The starting design is an antibody Fv that sits on the gammaproteobacterial heat shock protein HspQ mainly through its heavy chain (HC), with a smaller contribution from its light chain (LC).

Target: MTDTIKARFGIGEIVQHNLFGYRGVIVDADAGFQGDEGWYNKNAPGNPSKSQPWYHLLVHGSVHHAYAAEINLVKDDTSDPVEHPELDYFFDTFIDGMYHRRRYSN

Starting design: VH: QVQLQESGAGLVKPSETLSLTCGVAGGSIRIAFWSWIRQPPGKGLEWIGEISIIRGARYNPSLKSRVTISVDTSKSQFSLKLSSVTAADTAVYYCARSDVPEPGFPMDDYWGQGTLVTVSS VL: DIQMTQSPSILSASVGDRVTITCRASQSISNYLAWYQQKPGKAPTLVIYDATKLASGVPSRFSGTESGTEFTLTISSLQPDDFATYYCQQYYSPQYTFGQGTKLEIK

Backbone model:
């Protein structure tokens, strides 16, 4: 990852998409866009910069994932948990509005 | 445009391992789900499994003990290995990509043309 | 495993007809159902996803419906290009099961 971009959100944070209103939990982050031009032209509303962080999400209330630019996300205000069948693959606990994975011993 | 192409041996002996590679051109391997599906001649489709960089692999439970799907991001390839094959494994094998869209946009997927693998002595 | 049962197995129709193909799931799968079209010697192509949504580039004469565990694919005015085999697939939970297919033939 490059150090030219500082991510606003981290793994386990719940966010809302500011255009479509869906909620999701972050499971991974890229320092810049890692998709292809075809995907970007079809799936990237408002042509957000490829040079910002892009996040992988589990979409609340669905089986779906999403890949969204940082500019299109805001912190979720509800503190409500996310419903997704893959949630337990990524996280162990939900504390104070955030999801966590137990670290393995060093 | 994203293009997928299956490659590997078209003839495999019983009890040996079927091995296929799917080459990905014109697309990124990171943000999609990559699947293997098979179709015995004249029959329907059977989902074998899928892989993503983010979540790893999932397999058809009836095949799980014999199947491995893996990805090589440096070569833009993903692969299928199916061990201990029998004549029942004779099929056209397809690789496929399903995009991870923003919700609210049309979904696409992309399929290779398929390759026939025959299990015969 | 979730069973997906298609009907009919073979459907004969003429250009201009309205046709409907049905897929029943053995349990609730929410709206996580796709419809695929396959022509002989070719790979399947996505027609409908999430039970009712058109895939990119699919003509508006195709539509999908959902009622409980029953799903339909409808072609409102059949065109020559639409003669093919159609498969449903559930993606609610692995194995992501296909239906056995419906062959749509020219009458």

All structures and outcomes here are model predictions rather than experimental results. Numbering is sequential along each chain; binder residues carry HC or LC, and unprefixed residues belong to HspQ.

HC Arg30, HC Arg55, HC Arg58 and HC Arg97 pair with target carboxylates. CDR-H3 lies across Phe20, Tyr22 and Trp39, while the LC meets the stretch from Ser62 to His64. Each mutant is built on and compared with the reference, the best design so far.

HC p.Ile31Val with HC p.Asp99Pro is predicted to bind much worse. In CDR-H1, valine keeps the isoleucine's contacts with Gly35, Trp39 and Tyr67. In CDR-H3, proline gives up the aspartate's contact with Trp39, and other binder residues lose contacts along Val63 to His65. Proline may distort the loop, though its effect is not isolated.

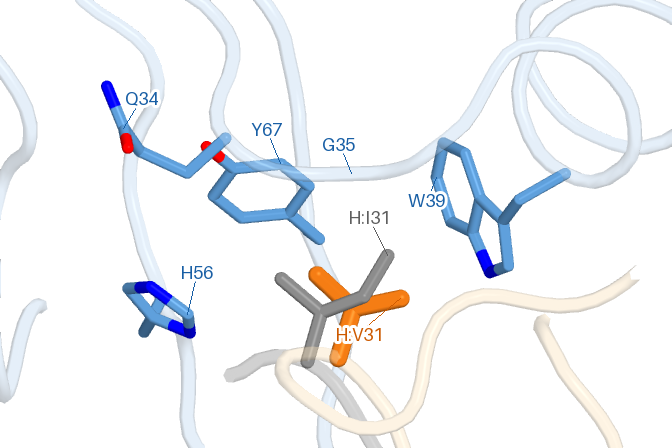
HC p.Ile31Val beside Gly35, Trp39 and Tyr67, with the old side chain gray, the new one orange and target residues blue. Each close-up shows one of several predicted models, with close polar atoms joined by dashes; the text follows the consensus of the predictions, so the two can differ.

HC p.Phe105Ile with LC p.Tyr32Phe is predicted to be tolerated. The CDR-H3 side chain moves from Phe20 and Pro45 to Lys42 and Asn43. In CDR-L1, removing the hydroxyl costs a hydrogen bond to the Val63 backbone but preserves packing, so that bond appears dispensable. Neutral mutants like this one are not carried forward.

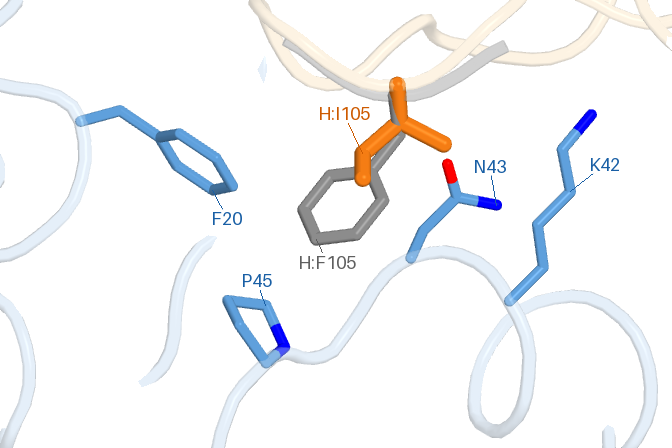
HC p.Phe105Ile among Phe20, Lys42, Asn43 and Pro45.

Combining HC p.Ile31Tyr and HC p.Gly56Val is predicted to be severely damaging. Originally, the isoleucine rests against Gly35, Trp39 and Tyr67, and the CDR-H2 glycine grazes Tyr89. Either larger side chain could crowd the interface, but the mutant cannot be placed reliably on the target, leaving no new contacts to interpret.

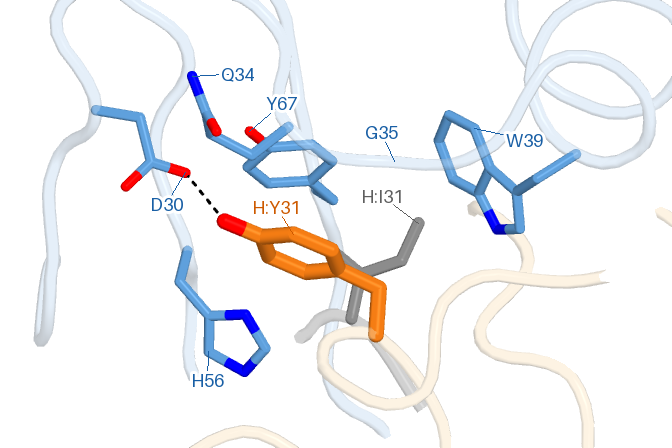
HC p.Ile31Tyr with Gly35, Trp39, His56 and Tyr67.

With HC p.Gly26Lys and HC p.Pro103Trp, predicted binding is essentially unchanged. HC position 26 has no lasting contact before or after. In CDR-H3, tryptophan retains the proline's contacts with Tyr22 and Val59 and also reaches Ser62 and His64. Touching more of the target does not necessarily improve a design.

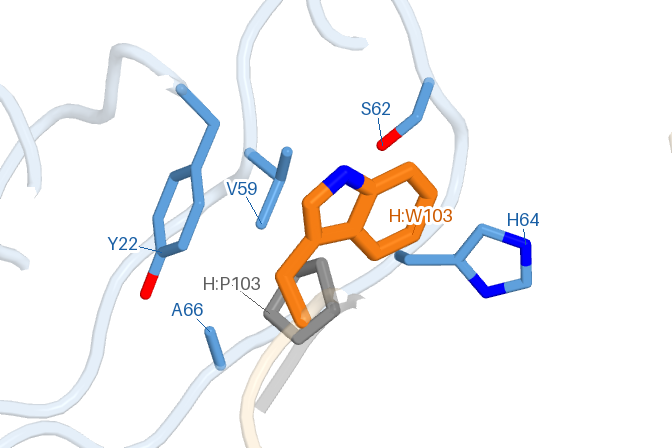
HC p.Pro103Trp near Tyr22, Val59, Ser62 and His64.

The mutant carrying HC p.Tyr110Gly and LC p.Ser56Thr is predicted to bind about as well as the reference. The CDR-H3 tyrosine and CDR-L2 serine are peripheral, the latter just brushing Lys42, and neither replacement engages the target. CDR-H3 loses packing against Phe20, Tyr22 and Pro45 at no evident net cost.

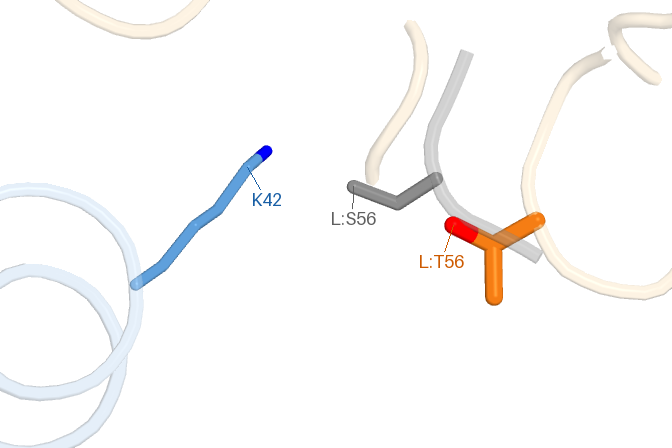
LC p.Ser56Thr and target Lys42.

HC p.Arg30Tyr plus HC p.Glu102Val is predicted to be neutral. The CDR-H1 tyrosine forfeits salt bridges to Asp28 and Asp30. In CDR-H3, valine trades hydrogen bonds with His17 and Tyr22 for packing against Phe20 and Asn43. A gain at one site may offset a loss at the other, or both may matter little.

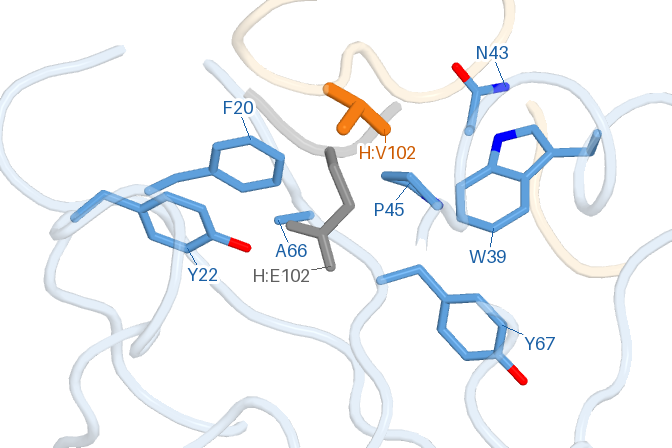
HC p.Glu102Val beside Phe20, Tyr22 and Asn43.

Together, HC p.Arg30Lys and HC p.Asp108Phe are predicted to be damaging. Lysine maintains the salt bridges to Asp28 and Asp30, though not the Gln34 contact, whereas phenylalanine cannot replace the CDR-H3 aspartate's salt bridge to Lys42. HC Phe105 also shifts toward His64, and HC Ser28 loses a hydrogen bond to Asp36. The missing charge pair with Lys42 is a plausible cause.

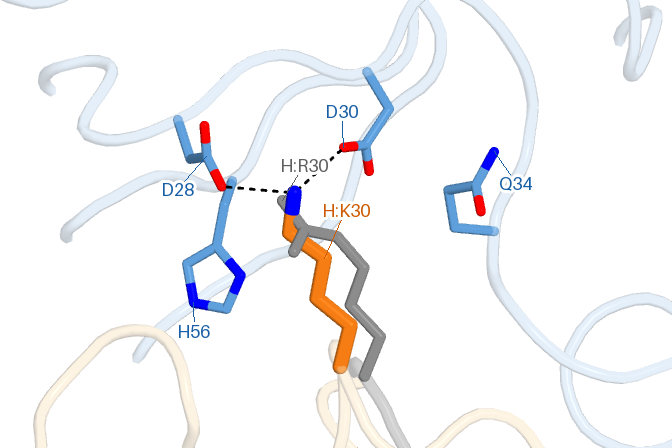
HC p.Arg30Lys with Asp28, Asp30 and Gln34.

HC p.Val100Ile with LC p.Ser56Pro leaves predicted binding about level. Isoleucine preserves the valine's backbone hydrogen bond to Trp39 and its packing against His65 and Ala66, suggesting room for a slightly larger branched side chain in this part of CDR-H3. The LC proline loses only a glancing contact with Lys42.

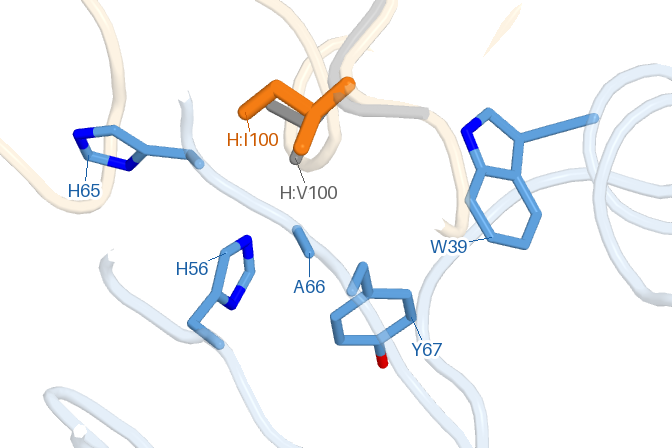
HC p.Val100Ile beside Trp39, His65 and Ala66.

The mutant with HC p.Trp34His and HC p.Glu102Gln is predicted to bind better and becomes the reference. Glutamine leaves the glutamate's partners, His17 and Tyr22, to lie against Phe20 and Asn43 and hydrogen-bond to the Asn43 backbone. Its amide can donate a hydrogen bond, unlike the side chains of glutamate or the earlier valine, which may explain the gain. HC position 34, in CDR-H1, stays off the target but could contribute by shaping the loops.

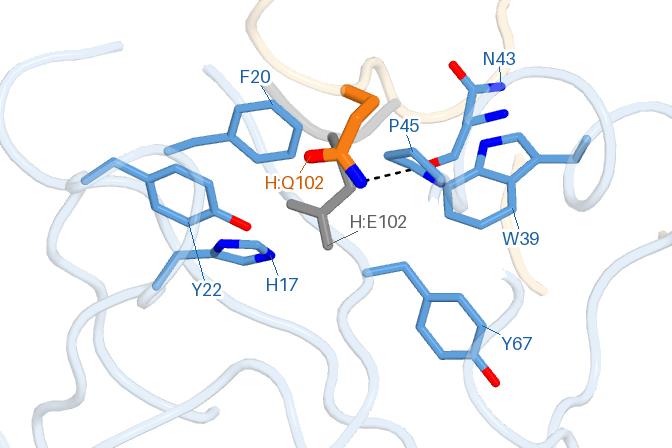
HC p.Glu102Gln among His17, Phe20, Tyr22 and Asn43.

Adding HC p.Phe105Trp and LC p.Asp50Asn is predicted to be tolerated. Tryptophan covers Phe20, Lys42 and Pro45, as phenylalanine does in this reference. The CDR-L2 asparagine only skims His64, to which aspartate forms a hydrogen bond. Taken with the isoleucine mutant, this suggests that HC position 105 accepts varied hydrophobic shapes.

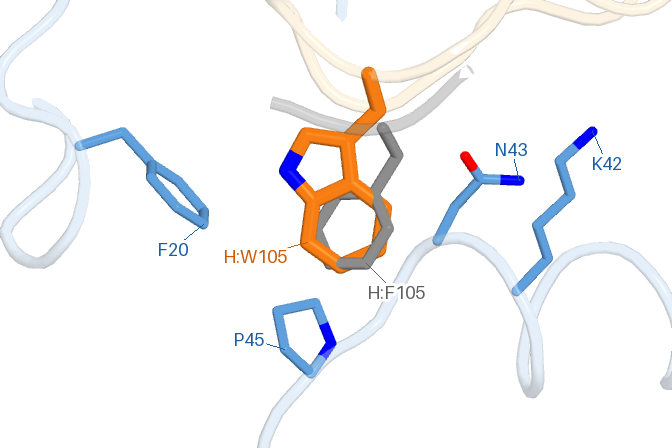
HC p.Phe105Trp with Phe20, Lys42, Asn43 and Pro45.

For HC p.Gly26Pro with HC p.Gly27Arg, the prediction is no appreciable change. Both CDR-H1 glycines lightly touch Asp36, and neither replacement holds a contact. An arginine placed near a carboxylate does not automatically form a salt bridge.

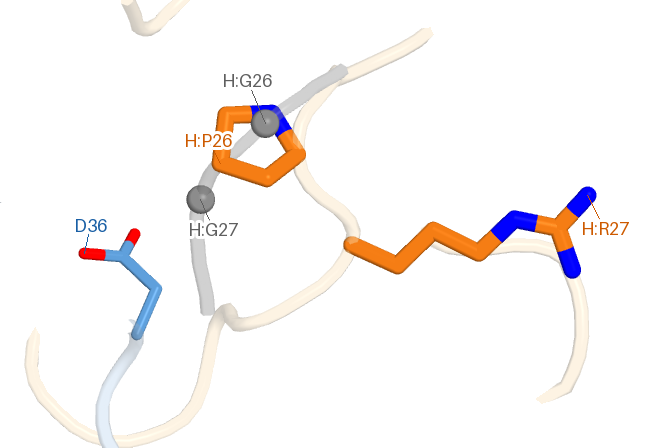
HC p.Gly26Pro and HC p.Gly27Arg near Asp36, with the old binder overlaid on the new pose.

HC p.Ile31Thr plus HC p.Ser98Thr is predicted to be advantageous, and both substitutions pass into the reference. HC Thr31 keeps Gly35 and Tyr67 as neighbours but loses Trp39, while HC position 98, in CDR-H3, has no persistent contact in either form. These contacts do not explain the gain, and neither substitution can be credited alone.

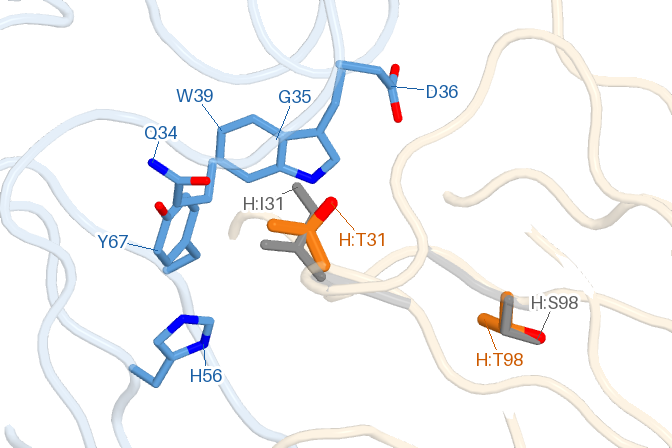
HC p.Ile31Thr and HC p.Ser98Thr with Gly35, Asp36, Trp39 and Tyr67.

Pairing HC p.Ile54Val with LC p.Tyr32Thr is predicted to make little difference. In CDR-H2, valine still fits against Asp28, His56 and Phe90. The shorter LC threonine keeps touching Val63 but loses Ser62 and the hydrogen bonds to the Gly61 and Val63 backbones, again suggesting that the tyrosine is not essential.

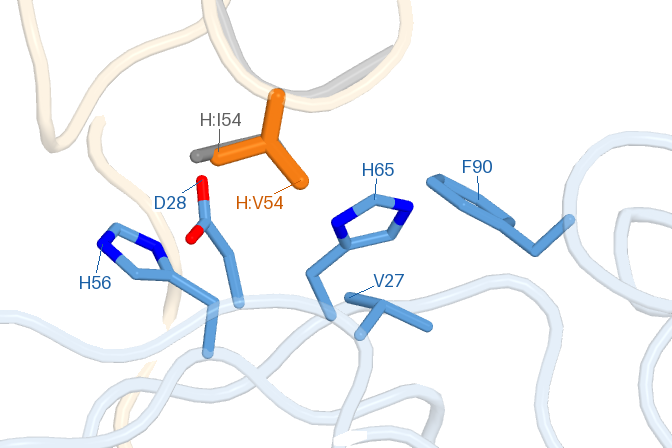
HC p.Ile54Val beside Asp28, His56 and Phe90.

A mutant bearing HC p.Gly26His and HC p.Gly56Ile is predicted to bind far worse. Histidine, like glycine, merely brushes Asp36. Isoleucine presses against Tyr89 and Phe90, where glycine has only a faint contact with Tyr89, and neighbouring HC Arg55 loses its salt bridge to Glu86 and its backbone hydrogen bond to Tyr89. Since other mutants tolerate changes at HC position 26, bulk at HC position 56 is the likelier cause, consistent with the earlier valine there.

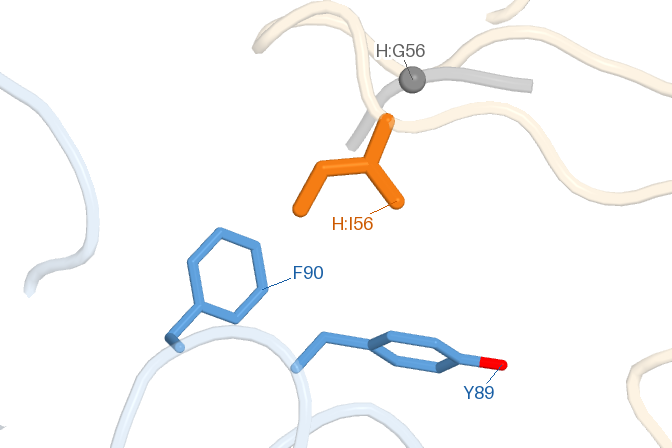
HC p.Gly56Ile next to Tyr89 and Phe90.

HC p.Pro101Arg with LC p.Gln95Pro is predicted to bind better, and both are kept. The CDR-H3 arginine retains the proline's packing against His64 and adds a hydrogen bond to it, while LC Asp50 loses its own. Packing also extends from HC Ile54 to His65, HC Arg58 to Glu86 and HC Val100 to Trp39, suggesting a closer overall fit. LC position 95 stays clear of the target, but proline could help indirectly by stiffening CDR-L3.

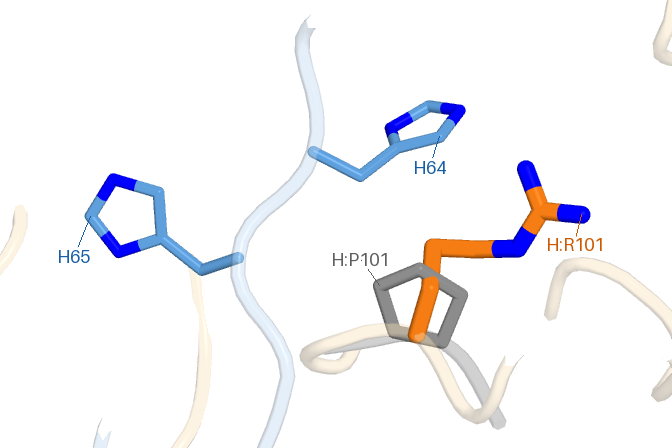
HC p.Pro101Arg beside His64 and His65.

This mutant ranks highest in the series and is predicted to bind far better than the start, with a confidently modelled interface. It carries HC p.Ile31Thr, HC p.Trp34His, HC p.Ser98Thr, HC p.Pro101Arg, HC p.Glu102Gln and LC p.Gln95Pro.

Final design: VH: QVQLQESGAGLVKPSETLSLTCGVAGGSIRTAFHSWIRQPPGKGLEWIGEISIIRGARYNPSLKSRVTISVDTSKSQFSLKLSSVTAADTAVYYCARTDVRQPGFPMDDYWGQGTLVTVSS VL: DIQMTQSPSILSASVGDRVTITCRASQSISNYLAWYQQKPGKAPTLVIYDATKLASGVPSRFSGTESGTEFTLTISSLQPDDFATYYCQQYYSPPYTFGQGTKLEIK

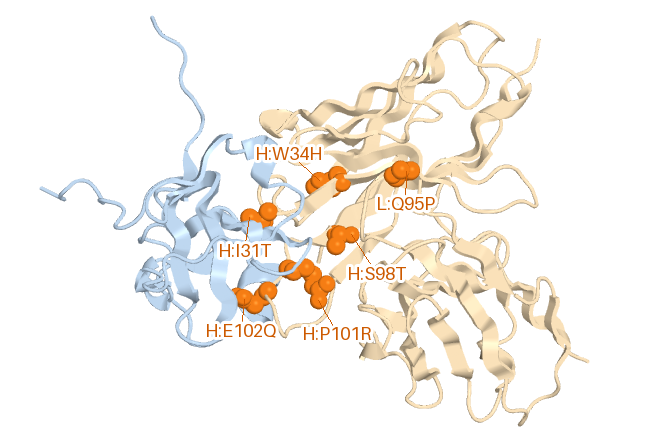
The whole final complex, with HspQ pale blue, the binder pale orange and side chains that differ from the start as orange spheres.

Against HspQ, the predictions favor complementary charges around a closely packed CDR-H3. HC Arg30 faces Asp28 and Asp30, HC Arg55 and HC Arg58 meet Glu86, HC Arg97 meets Asp36, and HC Asp108 pairs with Lys42. Of these arginines, only HC Arg30 is varied, and one mutant tolerates its loss.

The preferred combination has a small threonine at HC position 31 and hydrogen-bond donors at HC positions 101 and 102, arginine for His64 and glutamine for Asn43, although each arrives with a second substitution that may share the credit. Branched hydrophobic residues suit HC positions 54 and 100, while HC positions 103 and 105 and LC position 32 accept a range of sizes. With the same caution about paired substitutions, the predictions favor keeping HC Gly56 and avoiding a large aromatic at HC position 31, proline at HC position 99 and loss of the negative charge at HC position 108.